A glutamine on one helix of the target, a biliverdin-producing heme oxygenase from Nevskia, lay beside a methionine in a site ringed by arginines. The binder designed against this site was a three-helix minibinder of 68 residues.

Target sequence: MTLSMGLATRLRSATASLHREVESSPLIATLLRGKLDRAGYCLLLRNLQPIYAALEARLPTLAEDPVIACIFDPMLARLPALEADLVTLQGASWSSLPLQEAAEVYQAHLLQLDAPGLVAHAYVRYLGDLAGGQMLARVVGRALVLDGDQGTAFYAFPSPGAAVLGQRFREGLDRIVLPETALSRIVDEACLGFRWHGDLFRALGVDCDLAQRSPLPLA

Starting binder: SESSDRLLEELLDELFEVAKEYRRGPSEETRERIKEILERIRQVFEERGDDYDFPYFRAIEAEILEDD

Modelled complex:
Amino acid sequence: MTLSMGLATRLRSATASLHREVESSPLIATLLRGKLDRAGYCLLLRNLQPIYAALEARLPTLAEDPVIACIFDPMLARLPALEADLVTLQGASWSSLPLQEAAEVYQAHLLQLDAPGLVAHAYVRYLGDLAGGQMLARVVGRALVLDGDQGTAFYAFPSPGAAVLGQRFREGLDRIVLPETALSRIVDEACLGFRWHGDLFRALGVDCDLAQRSPLPLA
Amino acid sequence: SESSDRLLEELLDELFEVAKEYRRGPSEETRERIKEILERIRQVFEERGDDYDFPYFRAIEAEILEDD
């Protein structure tokens, strides 16, 4: 009974409340009910792009860092698929879509963060993508009447697939060897990551005229 | 495993089709089928160690309970 919880369980427990708050924001609630239109979805992807750009600029350069090595896998990369979806859904000028200040601040933070801090934000983005991507691909594909998997490449993970990659990521989190104070800071940083996502999604919801609506009907 | 991913894809595809049928004409048969599919999806998420608690699934559950 004196064994400490693994980092994966600590992260899940500490962020659960914040994760629910993010999912209940008007923008994300609209997305998850299949009611977000193409313009709103492209604006969402546009504003996620700098987060993945920063993570994917940093993580591979740290692949041999003892902390990053525990969770790094090139198969996790989302940026190329996200940008392909933006090209498919918005067109070549997708980078002209506006960025929220919150996305730029978050990107700047990720570019300065140390290796343990980057683990926190990899958790916030990649484990969520691995866990929810198969469902979101269906929801988005139906809402936007997409042909096959065109426009939802962001949610598709290569072999060995989302289930195996997710299991490896969680096991990797538990292999990280750091002092307790550093592990606690990873957990705090992940909470900060979810709060940043909350701020970003609320701002995008205002841009999409979705603020403070009742839950939308399912598509 | 790839088989776990494939199973979840099949369950999700079926869920969306049965939910569409339910919305066109609610029936006890389609309500029970949705409940069965959601339970199987929950089991897949639990086997993966993933959080089942998606608002989309909760919204479907609420919808079928409100209609009886």
């Amino acid at each position: 009974m004196t064994l400490s919880m693994g980092l994966a369980t600590r992260l899940r427990s500490a962020t659960a409340s914040l994760h629910r708050e993010v999912e209940s924001s008007p923008l994300i609630a609209t997305l998850l009910r299949g009611k977000l239109d193409r313009a709103g979805y492209c604006l969402l992807l546009r504003n996620l792009q700098p987060i993945y750009a920063a993570l994917e600029a940093r993580l591979p350069t740290l692949a041999e860092d003892p902390v990053i090595a525990c969770i790094f896998d090139p198969m996790l990369a989302r940026l190329p698929a996200l940008e392909a979806d933006l090209v498919t859904l918005q067109g070549a000028s997708w980078s002209s879509l506006p960025l929220q200040e919150a996305a730029e601040v978050y990107q700047a933070h990720l570019l300065q963060l140390d290796a343990p801090g980057l683990v926190a934000h990899a958790y916030v983005r990649y484990l969520g993508d691995l866990a929810g991507g198969q469902m979101l691909a269906r929801v988005v594909g139906r809402a936007l009447v997409l042909d096959g998997d065109q426009g939802t490449a962001f949610y598709a993970f290569p072999s060995p697939g989302a289930a195996v990659l997710g299991q490896r990521f969680r096991e990797g989190l538990d292999r990280i060897v750091l002092p307790e104070t550093a592990l606690s800071r990873i957990v705090d940083e992940a909470c900060l990551g979810f709060r940043w996502h909350g701020d970003l999604f609320r701002a995008l919801g205002v841009d999409c005229d979705l603020a403070q609506r009742s839950p939308l009907p399912l598509a | 495993s790839e088989s776990s991913d494939r199973l979840l894809e099949e369950l999700l595809d079926e869920l969306f089709e049965v939910a569409k049928e339910y919305r066109r004409g609610p029936s006890e048969e389609t309500r029970e089928r949705i409940k069965e599919i959601l339970e199987r999806i929950r089991q897949v998420f639990e086997e993966r160690g993933d959080d089942y608690d998606f608002p989309y699934f909760r919204a479907i559950e609420a919808e079928i309970l409100e209609d009886d």

All structures and binding changes came from computational prediction, and none was measured. Each mutant was made from, and compared with, the best design so far, termed the parent sequence.

## R48E and E63L

Binder Arg48 hydrogen-bonded to target Gln134, lay against Ala163 and made a backbone hydrogen bond to Arg170, while binder Glu63 grazed target Leu218. With R48E and E63L, the binder was predicted to bind far less strongly. It could not be placed reliably. Charge reversal may have disrupted the Arg48 contacts, but neither mutation was tested alone.

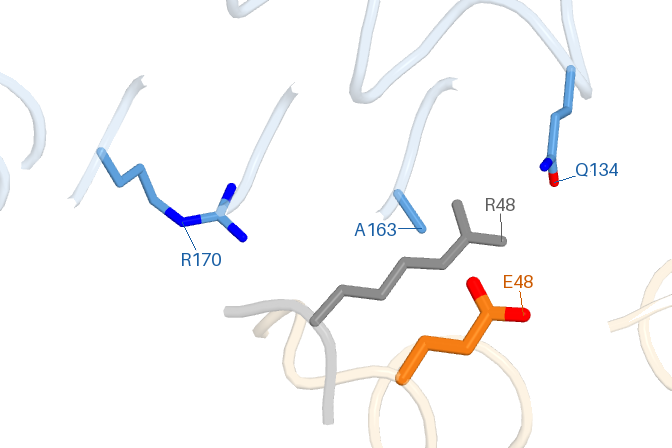
R48E with target Gln134, Ala163 and Arg170, showing the old side chain in gray, the new in orange and target residues in blue. The close-ups each come from a single predicted structure, whose polar contacts are dashed; a bond that most other predictions lack is treated as absent in the text.

## D5E and A59I

Binder Asp5 contacted target Gln134 and Gly161 and hydrogen-bonded to the backbone of Ala162 and Ala163; binder Ala59 brushed target Leu218. Once the binder took on D5E and A59I, its predicted engagement was severely impaired. Glu5 kept the bonds to Gln134 and Ala162 but lost Ala163, while Ile59 met target Arg33 and Leu218. Aspartate suits the exposed amides at the start of a helix, and glutamate was perhaps too long for this cap.

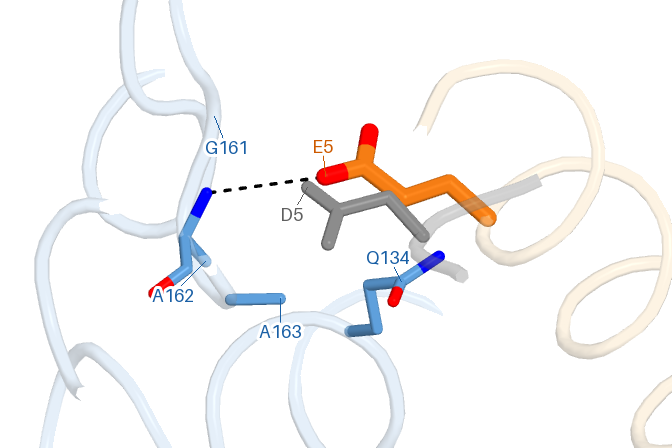
D5E with target Gln134, Gly161, Ala162 and Ala163.

## A62E

Binder Ala62, on the third helix, had no lasting target contact. Following A62E, the target was predicted to be bound better than by the parent sequence, and the mutation was kept. Glu62 formed a salt bridge with target Arg33, and the pose shifted, adding a hydrogen bond from binder Glu9 to target Gln134. Reaching Arg33 probably helped anchor the third helix.

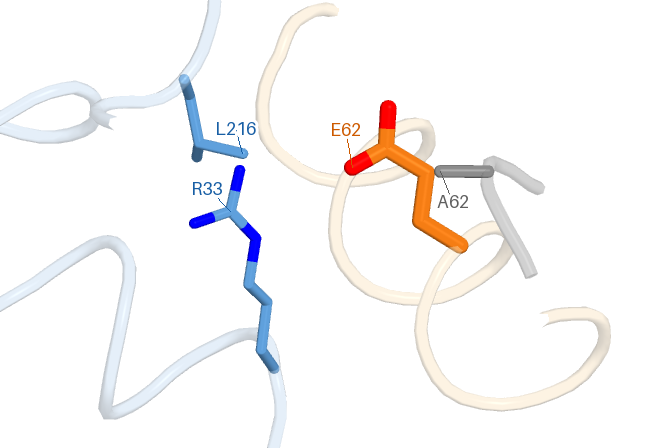
A62E with target Arg33 and Leu216, the earlier binder superimposed on the mutant's pose.

## L8F and L12E

On the binder's first helix, Leu8 rested on target Gln134, and Leu12 on target Gln134, Met135 and Arg138. Carrying L8F and L12E, the binder was expected to bind far less strongly. No dependable pose emerged. Burying a charge beside Met135, crowding Gln134 with a ring, or both could have been responsible.

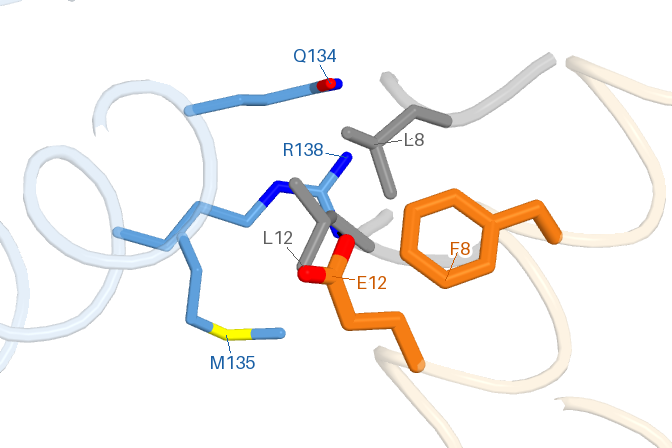
L12E and L8F with target Gln134, Met135 and Arg138.

## F16D and R48S

Binder Phe16 lay against target Arg138 and Arg142, and binder Arg48 still contacted target Gln134, Ala163 and Arg170. With F16D and R48S, modelled engagement was greatly impaired. The binder's position was uncertain. Both replacements were shorter and plausibly gave up packing surface, although their shares could not be separated.

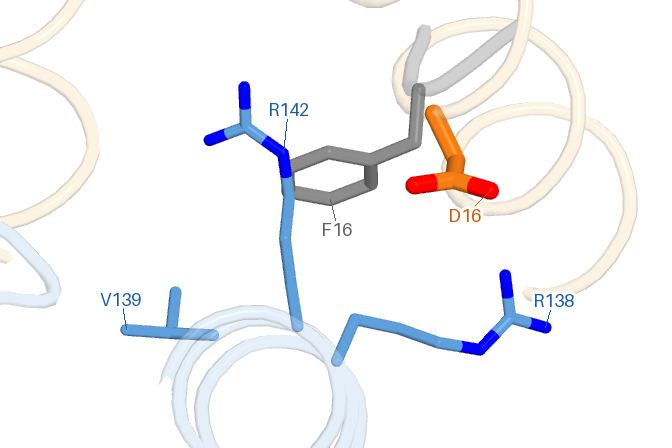
F16D with target Arg138, Val139 and Arg142, the mutant superimposed on the earlier design's pose.

## Y56A and A59Y

Binder Tyr56 sat among target Glu23, Leu32, Met135 and Leu136 and hydrogen-bonded to the Gly132 backbone; binder Ala59 touched target Leu32 and Leu216. After Y56A and A59Y, the target was predicted to be bound better, and both were carried forward. Ala56 retained Leu32 and made a backbone hydrogen bond to Glu23, while Tyr59 covered target Ala29, Leu32 and Arg33. Bulk may have fitted more comfortably one helical turn along.

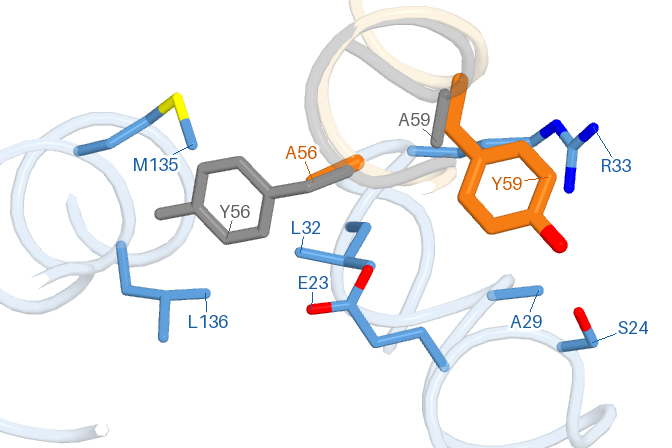
Y56A and A59Y with target Glu23, Ser24, Ala29, Leu32, Arg33, Met135 and Leu136.

## F16Y

F16Y added a hydroxyl to the binder ring lying against target Arg138 and Arg142. The mutant was predicted to bind about as strongly as the parent sequence, which was retained. Tyr16 met the same arginines, suggesting that the ring mattered and the hydroxyl added little.

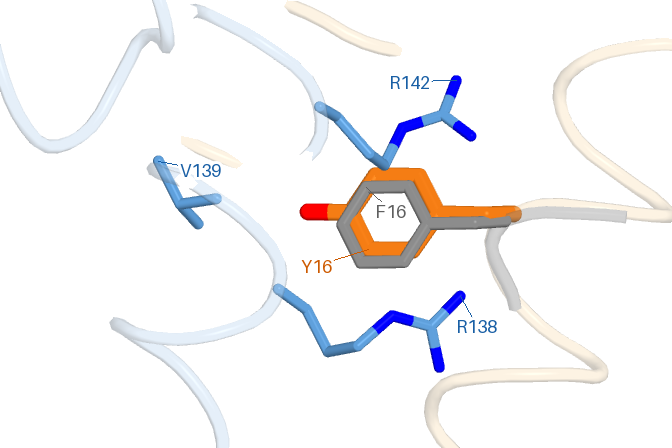
F16Y with target Arg138, Val139 and Arg142.

## Y59I

Binder Tyr59 covered target Ala29, Leu32 and Arg33. When the binder took on Y59I, predicted engagement was roughly preserved, and tyrosine stayed. Ile59 covered the same patch, so an aromatic ring seemed unnecessary. Binder Ile60 also reached target Leu32, while binder Glu62 lost its salt bridge.

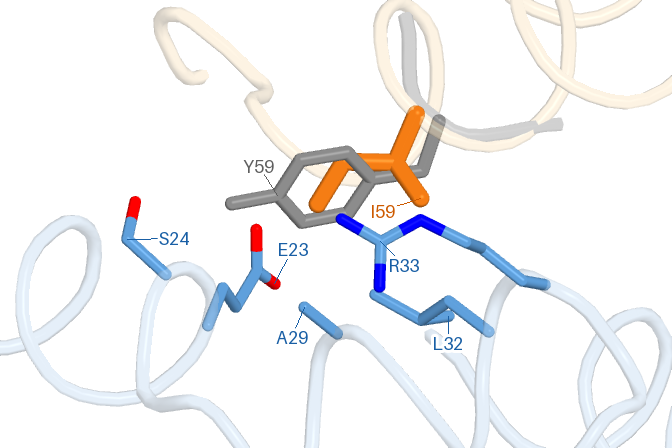
Y59I with target Glu23, Ser24, Ala29, Leu32 and Arg33.

## E9D and D50E

Binder Glu9 hydrogen-bonded to target Gln134 and paired with Arg138; binder Asp50, in a loop, touched target Ala131 and paired with Arg170. Following E9D and D50E, the target was expected to be bound worse than by the parent sequence. Both salt bridges survived, leaving no clear local explanation. The altered lengths may have disturbed packing elsewhere, since binder Phe45, Phe54 and Pro55 lost contacts.

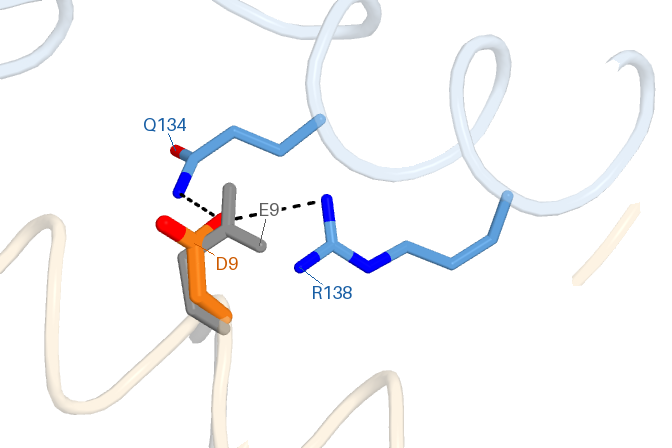
E9D with target Gln134 and Arg138.

## D5L and D13E

Binder Asp5 held the target backbone at Ala162 and Ala163, and binder Asp13 formed a salt bridge with target Arg138. With D5L and D13E, the binder was predicted to bind far less strongly. Its placement was unreliable. A leucine side chain cannot accept hydrogen bonds, which again suggested a damaged helix cap, though D13E may have contributed.

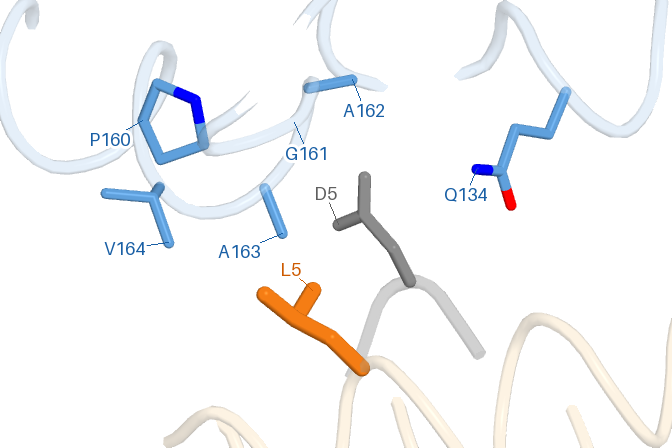
D5L with target Gln134, Pro160, Gly161, Ala162, Ala163 and Val164.

## K20D and E63G

Binder Lys20 scarcely reached target Arg142, whereas binder Glu63 now formed salt bridges with target Arg33 and Lys35. With K20D and E63G, predicted engagement was enhanced, and both entered the parent sequence. Asp20 paired with Arg142, while Gly63 only skimmed Arg33. Replacing a like charge with an opposite one near Arg142 may have outweighed the lost bridges, but neither mutation was isolated.

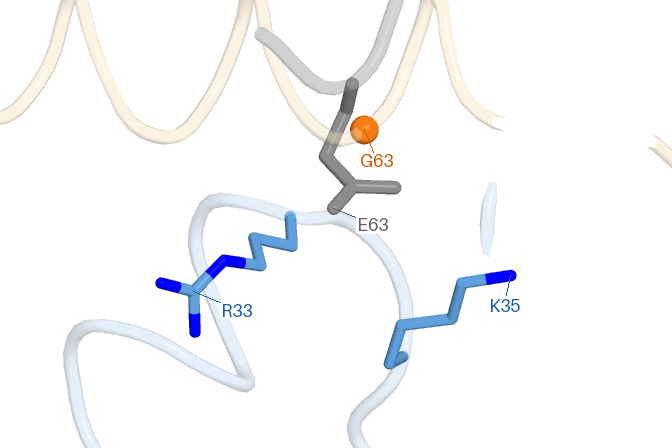
E63G with target Arg33 and Lys35.

## D50F and E66D

Binder Asp50 contacted target Ala131 and Arg170, and binder Glu66 had no stable partner on the target. Following D50F and E66D, the target was predicted to be bound about as well as before, and neither was kept. Phe50 traded the Arg170 salt bridge for packing against target Leu127, still touching Ala131, and Asp66 paired with target Lys35. Gains and losses possibly cancelled.

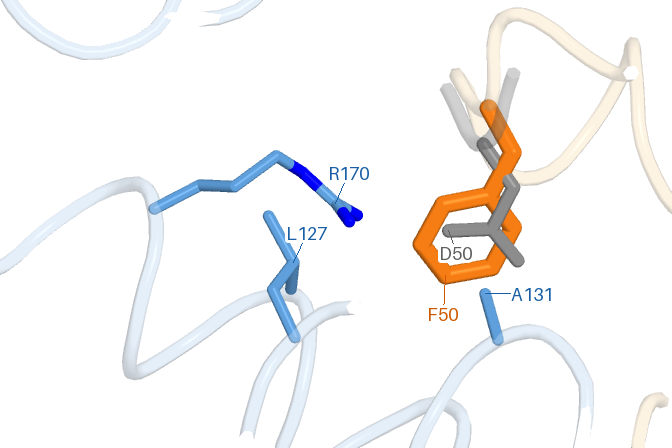
D50F with target Leu127, Ala131 and Arg170.

## D53N and E62Y

Binder Asp53 and Glu62 formed salt bridges with target Arg20 and Arg33, respectively. Bearing D53N and E62Y, the binder was expected to bind about as strongly, so the parent sequence stood. Asn53 hardly met Arg20, while Tyr62 lay against target Arg33 and Leu216. Packing apparently could stand in for charge pairing here.

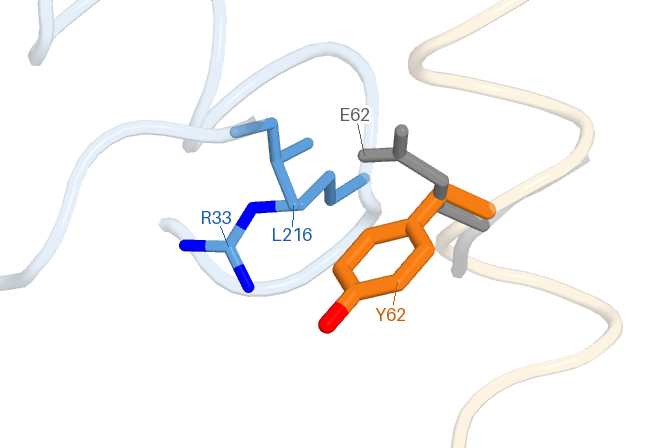
E62Y with target Arg33 and Leu216.

## E9Q and A19D

Binder Glu9 linked target Gln134 and Arg138, and binder Ala19 just reached target Arg142. Once the binder took on E9Q and A19D, its computed engagement was impaired. Gln9 nearly lost both partners, although Asp19 gained a salt bridge with Arg142. Another acid for an already paired arginine probably did not repay the loss at position 9.

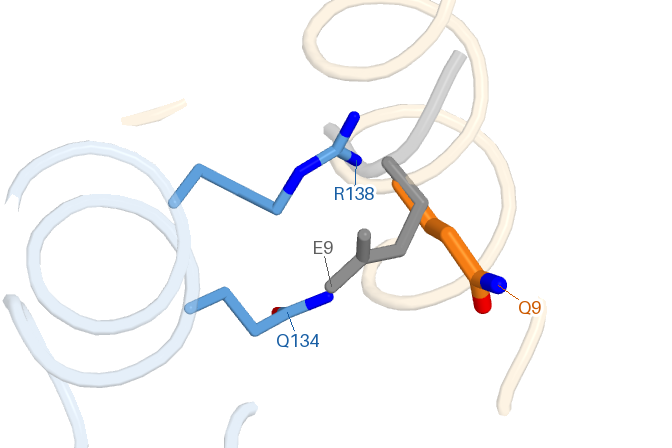
E9Q with target Gln134 and Arg138.

## D53Q and Y59M

Binder Asp53 paired with target Arg20, and binder Tyr59 spanned target Ser24, Ala29, Leu32 and Arg33. After D53Q and Y59M, the target was predicted to be bound about as well as by the parent sequence, which remained in place. Gln53 lost the salt bridge, while Met59 kept the patch and added target Glu23. Both positions again appeared tolerant.

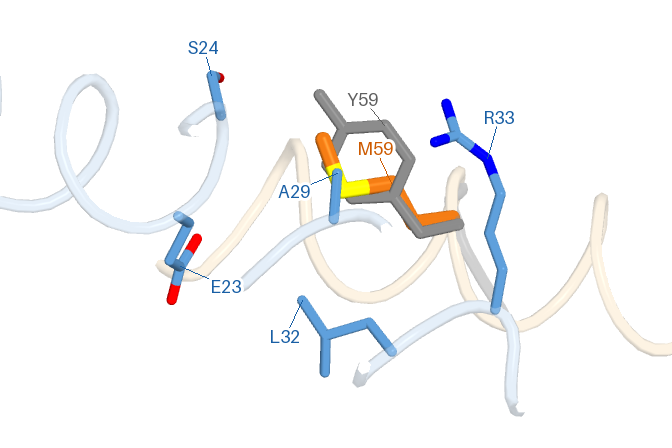
Y59M with target Glu23, Ser24, Ala29, Leu32 and Arg33.

## L8W and R23F

Binder Leu8 rested on target Gln134, and binder Arg23 grazed target Arg142. With L8W and R23F, the binder was predicted to bind far less strongly. Trp8 hydrogen-bonded to Gln134, Phe23 made no lasting contact, and binder Asp5 lost its bonds to target Gln134 and Ala162. The large indole may have displaced Asp5, although an effect of R23F could not be excluded.

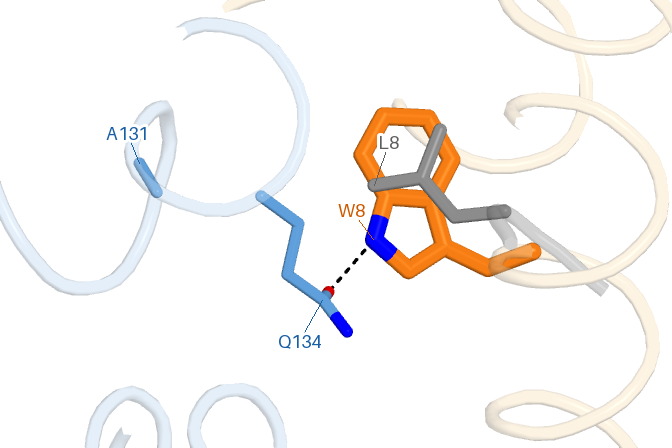
L8W with target Ala131 and Gln134.

## The resulting design and the target's preferences

The best design combined A62E, Y56A, A59Y, K20D and E63G. It was predicted to bind far better than the starting binder, through a confidently modelled interface.

Final sequence: SESSDRLLEELLDELFEVADEYRRGPSEETRERIKEILERIRQVFEERGDDYDFPAFRYIEEGILEDD

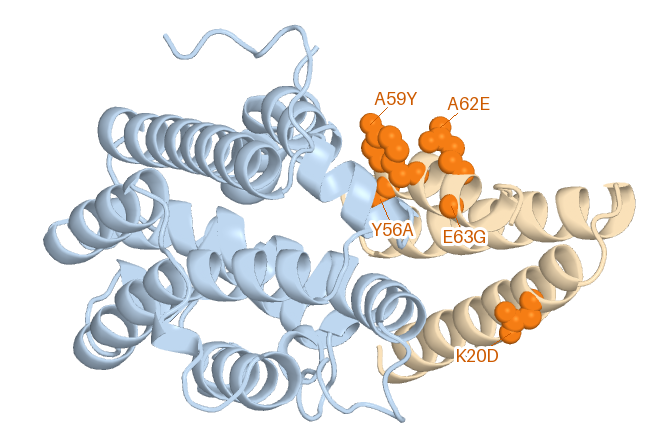
The final complex, with the target pale blue, the binder pale orange and side chains differing from the start as orange spheres.

The predictions favored a binder fitted closely around target Gln134, Met135 and Arg138. On the binder, this meant an aspartate at position 5 to cap the neighboring target helix, leucines at 8 and 12, a glutamate at 9, an aromatic ring at 16 and an arginine at 48. Most of these preferences were inferred from paired mutations.

Toward the edges, the predictions favored an acid at binder position 20 facing target Arg142, adopted alongside glycine at 63, and a small residue at 56 paired with a larger one at 59. Tyrosine, isoleucine or methionine at 59 could cover target Leu32, and glutamate or tyrosine at 62 could reach target Arg33. The salt bridges from binder positions 50 and 53 appeared replaceable.

The changes to avoid, on this computed evidence, were a longer or nonpolar side chain at binder position 5, a bulky ring at 8, a shortened or neutral residue at 9, an acid at 12 or 16, and loss of the arginine at 48.